# A nanobody against a plasmid maintenance killer protein

The surface this nanobody covers combines one side of a helix, a neighbouring strand and a loop near the N-terminus. It belongs to the plasmid maintenance system killer protein of a Dehalococcoidia bacterium.

Target sequence: MAIRTWGPYVGRRYIERVNILMQVRDFDELADIPPLCFHPLTGDRAGQYAIRLTGQVRLVFALTGPNAVTVEEVVDYHG

Starting nanobody: QVQLQESGGGLVQAGGSLRLSCAASGSTSSIKTMGWYRQAPGKEREFVAGIINNVVYYYADSVKGRFTISRDNAKNTVYLQMNSLKPEDTAVYYCAVDEEIFDPEGFEDPDAWSYWGQGTQVTVSS

Here is the predicted structure of the unmutated complex.
């Protein structure tokens, strides 16, 4: 079982989103799933991407291969 | 019941490379997450790299860009390619596996991992 500091709801969303990442054939397809809010990041995070886990919580990652991502962090945009 | 056997450790000069292997045997069909930890003398065991299937990768900041984790699902084997090695990388390296998907905090918590190998020594000389 994974260790979670975000609570069970964010942990469940993380698992659901990771499963989506494992199922897509092409990461451009993520843009076609509106609840994910898939988008590139800018500034200090240029070259990285985000998808939504819950309201203000995001999974930040880099695309490191045609079928691979490197997770950078889980971040709360609330600040 | 999963047994893990590491190999590929040794002595290497700074700037060199090594590739570690860890073969899993036993009840391996449920393994989702595999990873590497290391322990230097006098220090606590620390996370190095982890992989979920062949899709999700996570690295400790100290090794990012130098180390690459990979996995051969047919052989139930995880690898760690270590490039640009530094004396600070000297440690016993342990592989670990688990049946569940981890978030970053799970990867970095030694108590989250269900199965551990015996370790292989990596020594980087200057």
């Amino acid at each position: 079982m994974a260790i979670r500091t975000w609570g069970p709801y964010v942990g469940r969303r993380y698992i659901e989103r990771v499963n989506i990442l494992m199922q897509v054939r092409d990461f451009d397809e993520l843009a076609d799933i509106p609840p994910l809010c898939f988008h590139p990041l800018t500034g200090d995070r240029a070259g990285q991407y985000a998808i939504r886990l819950t309201g203000q919580v995001r999974l930040v990652f880099a695309l490191t291969g045609p079928n691979a991502v490197t997770v950078e962090e889980v971040v709360d945009y609330h600040g | 019941q999963v047994q893990l056997q590491e190999s590929g450790g040794g002595l290497v000069q700074a700037g060199g490379s090594l590739r570690l292997s860890c073969a899993a045997s036993g009840s391996t069909s449920s393994i989702k997450t595999m990873g590497w930890y290391r322990q230097a003398p006098g220090k606590e065991r620390e996370f190095v790299a982890g992989i979920i299937n062949n899709v999700v990768y996570y690295y400790a900041d100290s090794v990012k860009g130098r180390f690459t984790i990979s996995r051969d699902n047919a052989k139930n084997t995880v690898y760690l390619q270590m490039n640009s090695l530094k004396p600070e990388d000297t440690a016993v390296y342990y592989c670990a596996v688990d049946e569940e998907i981890f978030d970053p905090e799970g990867f970095e918590d030694p108590d989250a991992w269900s199965y551990w190998g015996q370790g292989t020594q990596v020594t980087v000389s200057s």

Numbering is sequential along each chain, without an antibody scheme. The binder's CDR2 pairs backbone to backbone with target V69 and V71, while its CDR3 reaches the helix around target Y14 and the N-terminal residues. Every structure and outcome here is computed, and none has been confirmed by experiment. Replacements are always in the binder, and each variant is compared with the baseline, the best design up to that point.

## E100→W and I101→V

With E100→W and I101→V, the predicted bond with the target is weaker than in the baseline. Tryptophan still lies against target M1 but loses glutamate's hydrogen bond to that residue's backbone. The shorter valine touches the target helix at Y14, giving up I15 and V18. Either loss could matter.

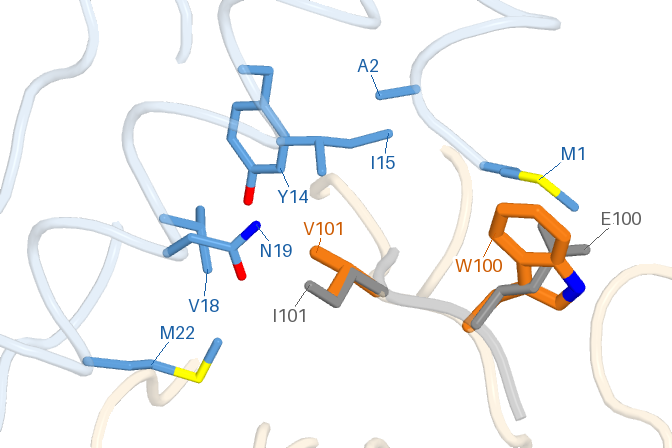
I101→V and E100→W near target M1, Y14, I15 and V18, with old side chains gray, new ones orange and target residues blue. Each close-up shows one of several predicted models, with close polar atoms joined by dashes; only those that persist from model to model count as bonds in the text.

## Y57→E and D109→F

In silico, Y57→E with D109→F lowers affinity sharply, and the binder cannot be placed reliably. The tyrosine covers target A68 and T70 at the strand pairing, where a charge may be unwelcome. Binder D109 has no consistent contact, but its replacement could contribute too.

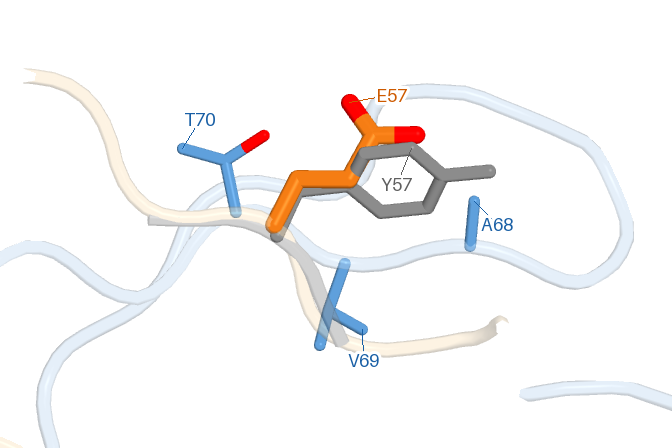
Y57→E laid onto the earlier design's pose, beside target A68, V69 and T70.

## D103→N and E105→Q

The form carrying D103→N and E105→Q is predicted to grip far less tightly, with no dependable binding position. The original CDR3 acids rest against target Y14 and T5, respectively. Their amides are similar in size but uncharged, and the starting contacts do not explain so large a drop.

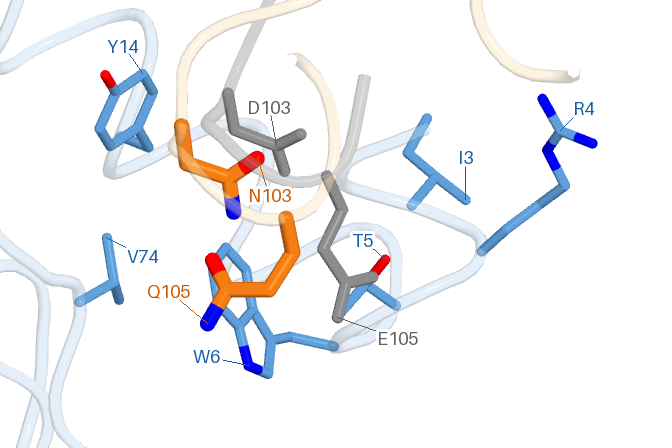
D103→N and E105→Q near target T5, W6 and Y14.

## E100→I and P104→S

The E100→I, P104→S variant should bind much more weakly than the baseline, and its placement is uncertain. Isoleucine cannot make glutamate's hydrogen bond to target M1. Serine replaces the proline that meets target V71, probably loosening CDR3 as well.

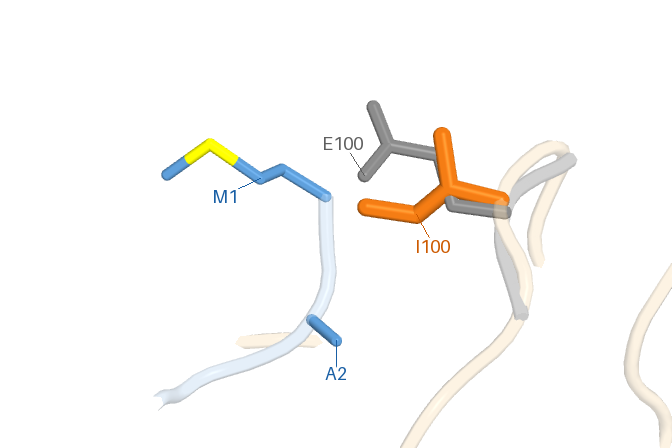
E100→I superimposed on the earlier design's pose, near target M1 and A2.

## Y58→V and D103→K

With Y58→V and D103→K, the modelled bond is about as strong as in the baseline, which stays in place. Valine preserves the contact with target V71, while lysine meets target G11 instead of Y14. Elsewhere, binder V56 reaches target V18, E105 hydrogen-bonds to the target's W6 backbone and E108 meets target I3, while F102 leaves target M1. Position 103 apparently need not be acidic.

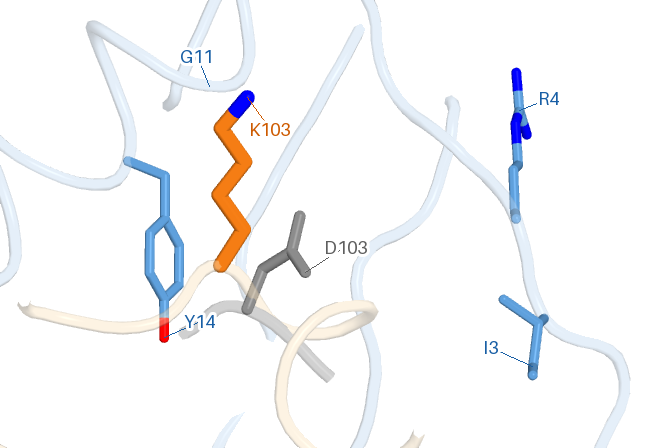
D103→K with target I3, R4, G11 and Y14.

## D103→M and G106→A

Computed affinity improves with D103→M and G106→A, and this variant becomes the baseline. Where aspartate meets only target Y14, methionine nestles among A2, W6, Y14 and V74. A flexible, nonpolar chain suits such greasy surroundings and is the likelier source of the gain, though the pair is not separated. The new alanine merely brushes target M1, which binder F102 lets go.

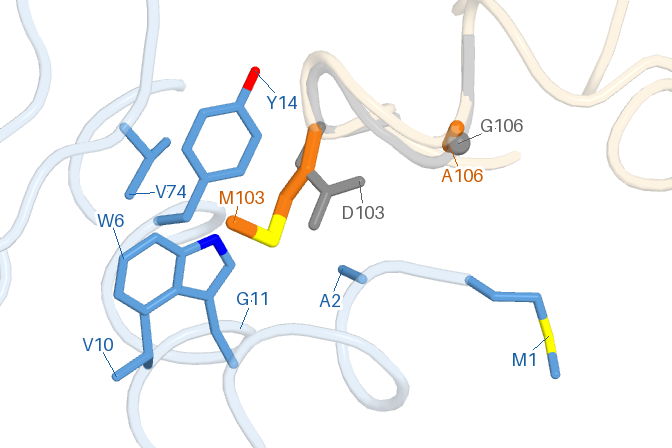
D103→M and G106→A beside target M1, A2, W6, Y14 and V74.

## V55→I and Y58→M

The V55→I, Y58→M form grips less tightly in the prediction. Isoleucine retains valine's contacts with target L21 and M22 and its backbone bond to V69, and adds N67. Methionine, however, hardly reaches target V71, on which the tyrosine rests. That loosened contact may outweigh the added one.

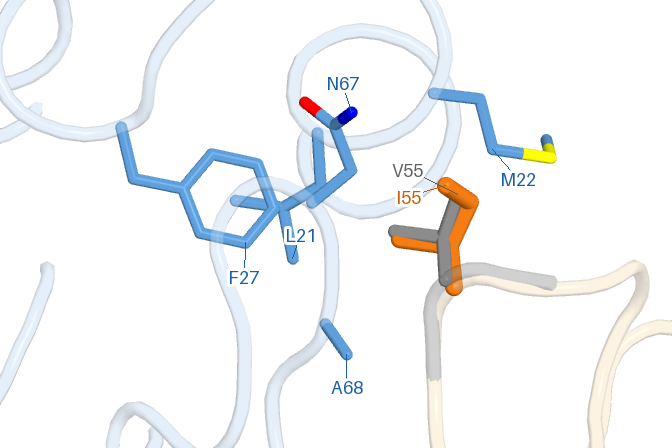
V55→I among target L21, M22, F27 and N67.

## Y57→T and F102→L

A variant with Y57→T and F102→L should bind about as well as the baseline, and is not carried forward. Threonine keeps the strand pairing and exchanges the ring's packing on target A68, V69 and T70 for hydrogen bonds to T70 and the V69 backbone. Binder V55 slips off target L21. At 102, leucine preserves the main-chain hydrogen bond to target Y14, so neither ring appears essential.

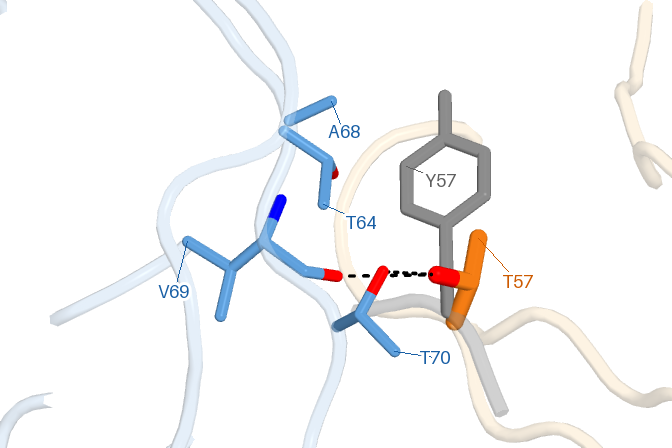
Y57→T beside target A68, V69 and T70.

## Y57→W and D109→N

With Y57→W and D109→N, the computed bond is weaker than in the baseline. The strand pairing survives, but tryptophan lies only against target A68, losing tyrosine's packing with V69 and T70. The larger ring may fit this strand poorly. Binder position 109 has no lasting contact before or after.

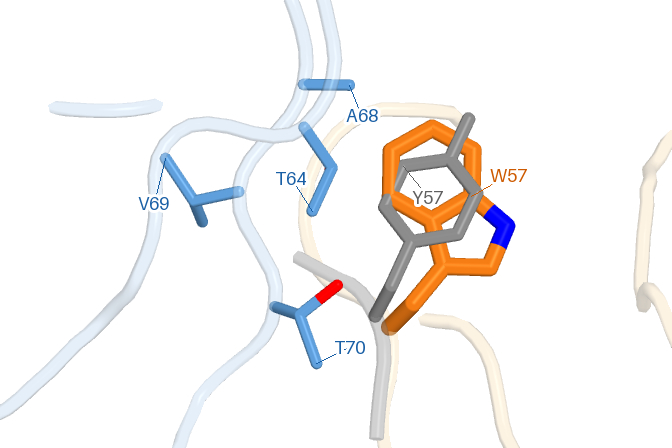
Y57→W with target T64, A68, V69 and T70.

## Y57→V and D109→N

In silico, Y57→V with D109→N is on par with the baseline, which is retained. Valine maintains the strand pairing and the contact with target T70, while N109 again finds no partner. Binder I52 gains target V18 and M22 as V55 loses target L21. Only position 57 differs from the previous variant, so valine suits it better than tryptophan, perhaps because β-branched residues favor strands.

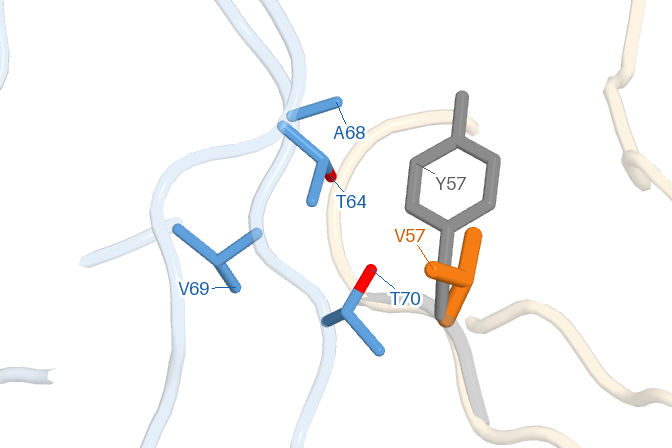
Y57→V next to target A68, V69 and T70.

## Y58→W and P104→A

The Y58→W, P104→A form is expected to grip far less tightly, and no trustworthy arrangement emerges. Both original residues meet target V71, and in this baseline the proline also touches target Y14 and V74. Enlarging one side chain while removing the other's rigid ring may disrupt this shared patch.

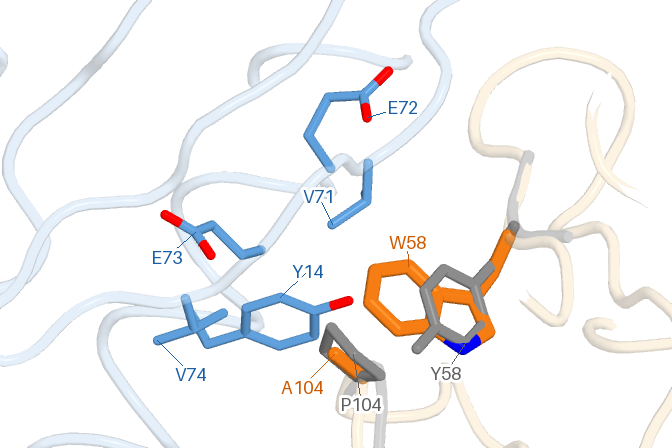
P104→A and Y58→W around target Y14, V71 and V74.

## P104→L and E105→S

Combining P104→L with E105→S should give weaker binding than the baseline. Leucine keeps target V71 and V74 but trades Y14 for E73, while serine stays on target T5 and adds a hydrogen bond to it. Binder Y58, I101 and M103 lose target V71, Y14 and V74, respectively. Such scattered losses suggest that proline helps seat its neighbours, although serine may share the blame.

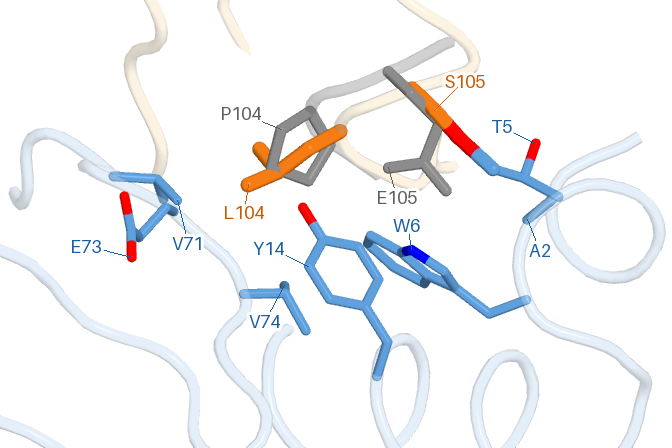
P104→L and E105→S near target T5, Y14, V71, E73 and V74.

## F102→M and A112→S

With F102→M and A112→S, the predicted bond is stronger, and both replacements enter the baseline. Methionine makes the same main-chain hydrogen bond to target Y14 as phenylalanine, and serine gives up alanine's glancing touch on target M1. These contacts do not account for the gain.

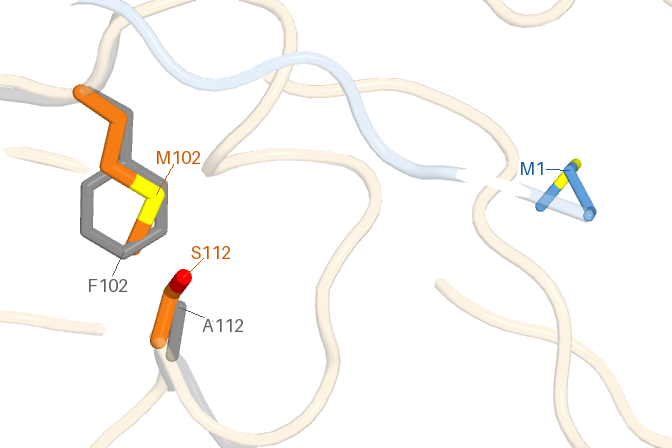
F102→M and A112→S, shown with target M1.

## A106→G and D109→S

Modelled affinity rises with A106→G and D109→S, making this the new baseline. Position 106 returns to glycine, with no consistent target contact either way. Serine grazes target R4, whereas the aspartate has no regular partner. So faint a contact explains little, and the benefit may instead lie in how CDR3 bends.

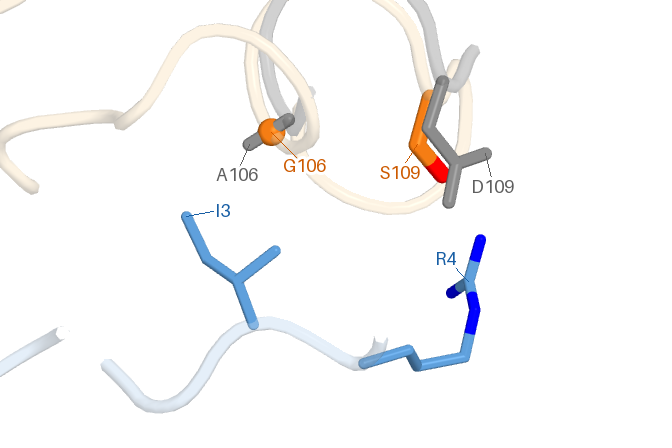
D109→S and A106→G near target I3 and R4.

## Y59→W and G106→D

The form with Y59→W and G106→D has a much looser predicted grip. Tryptophan rests on target T70 as tyrosine does, aspartate engages the target no more than glycine, and binder V56 even gains target V71. The contacts leave the drop unexplained, though aspartate could strain the loop or repel nearby binder acids.

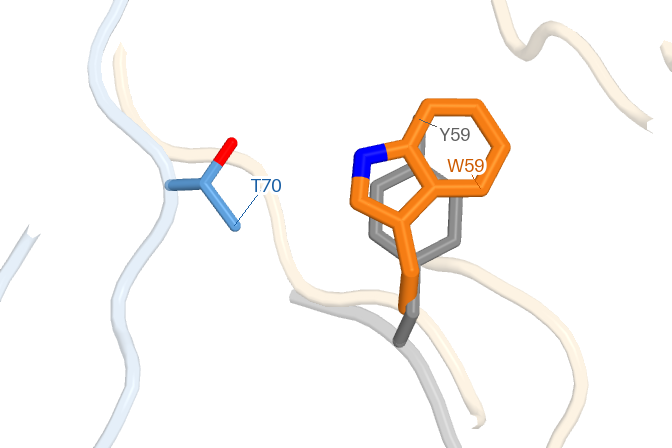
Y59→W against target T70.

## M103→W and G106→L

The M103→W, G106→L variant should bind far less tightly than the baseline. Tryptophan keeps methionine's partners, target W6, Y14 and V74, and adds A2, V10 and G11. Leucine skims target M1, A2 and R4, where glycine makes no contact. Touching more of the target need not mean fitting it better: either bulky residue may crowd the loop.

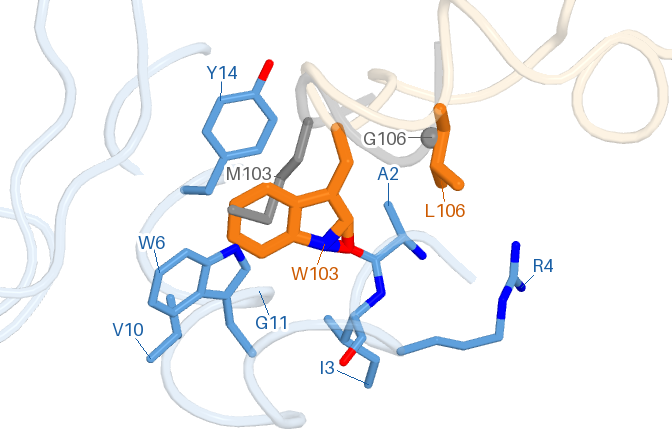
M103→W and G106→L among target A2, R4, W6, V10, G11 and Y14.

## Y57→F and E105→D

With Y57→F and E105→D, the bond is computed to be weaker than in the baseline. Phenylalanine reproduces tyrosine's contacts along the target strand. Glutamate in this baseline rests on target I3 and T5 and hydrogen-bonds to W6, whereas the shorter aspartate only grazes T5 and W6. Binder M103 also shifts from target V74 toward G11. Lost reach at 105 is the more plausible cause.

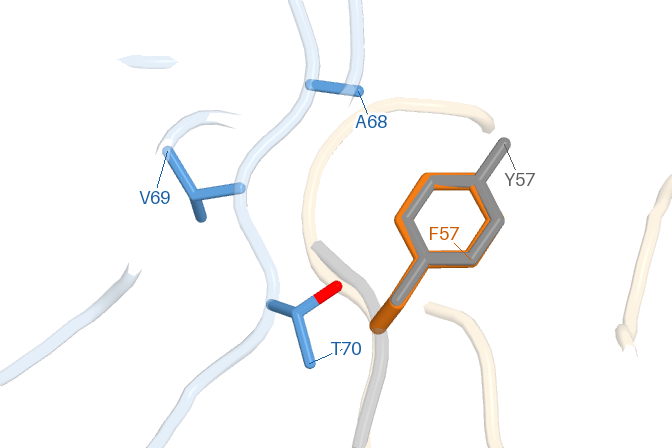
Y57→F over target A68, V69 and T70.

## V56→I and G106→D

In silico, affinity falls steeply with V56→I and G106→D, leaving the binding position in doubt. Valine sits against target V69, where a larger side chain might disturb the pairing. Glycine has no steady contact, but G106→D has now appeared in two large declines, making it a suspect, though it is never tested alone.

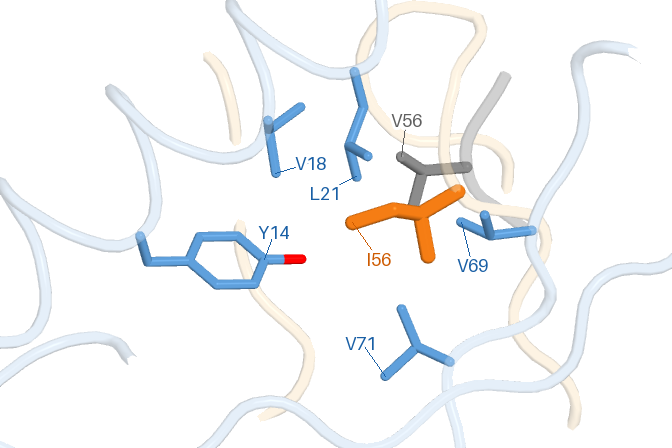
V56→I laid onto the earlier design's pose, near target V18, L21, V69 and V71.

## Y58→N and M102→L

The Y58→N, M102→L form is predicted to grip much less tightly. Asparagine swaps tyrosine's packing on target V71 for faint contact with T70, V71 and E72. Binder V55 loses target L21, and Y57 loses its packing on target V69 and T70. Leucine keeps the main-chain bond to target Y14 and was tolerated earlier, so the small polar residue at 58 is the likelier cause.

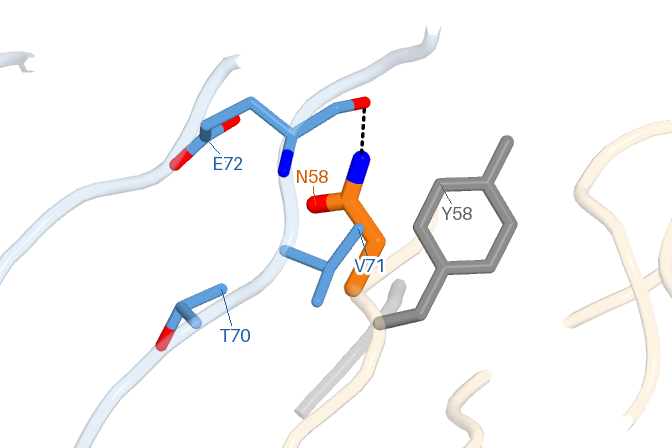
Y58→N beside target T70, V71 and E72.

## The resulting design

The best design overall is the baseline established by A106→G and D109→S. It differs from the start by F102→M, D103→M, D109→S and A112→S, and is predicted to bind far better, with a confidently modelled interface.

Final sequence: QVQLQESGGGLVQAGGSLRLSCAASGSTSSIKTMGWYRQAPGKEREFVAGIINNVVYYYADSVKGRFTISRDNAKNTVYLQMNSLKPEDTAVYYCAVDEEIMMPEGFESPDSWSYWGQGTQVTVSS

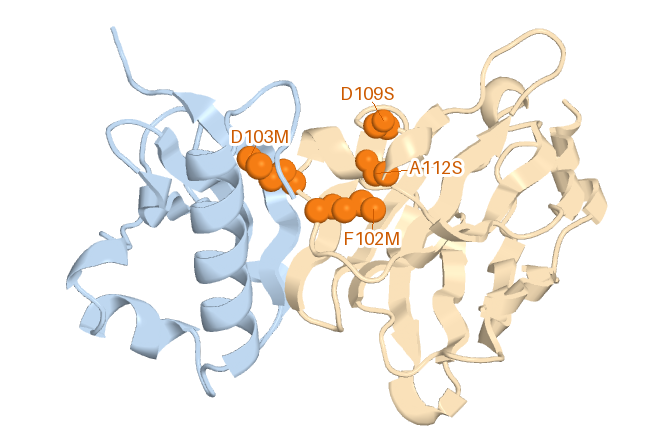
The whole final complex, with the target pale blue, the binder pale orange and side chains that differ from the start as orange spheres.

## What the predictions favor

Along the target strand, the predictions favor backbone pairing from binder 55 and 57 to target V69 and V71. Binder N53 and V55 cover the target helix around M22, V56 meets target V69, Y59 rests on target T70, and framework K64 forms a salt bridge with target E72. Position 57 accepts tyrosine, threonine or valine, while 58 seems to need firm nonpolar contact with target V71, from tyrosine or valine.

In CDR3, they favor isoleucine at 101 against the target helix, a main-chain bond from 102 to target Y14, and flexible methionine at 103 among target W6, Y14 and V74. Proline at 104 covers target V71 and V74, and glutamate at 105 has the length to reach the target's N-terminal loop. Position 106 fares best when small, and the serines at 109 and 112 accompany gains without a clear structural reason.

The things to avoid are replacing binder P104, shortening E105, placing aspartate or leucine at 106, glutamate at 57, or asparagine or methionine at 58, and adding tryptophan at the interface. Because every variant carries paired replacements, these remain inferences about predicted binding.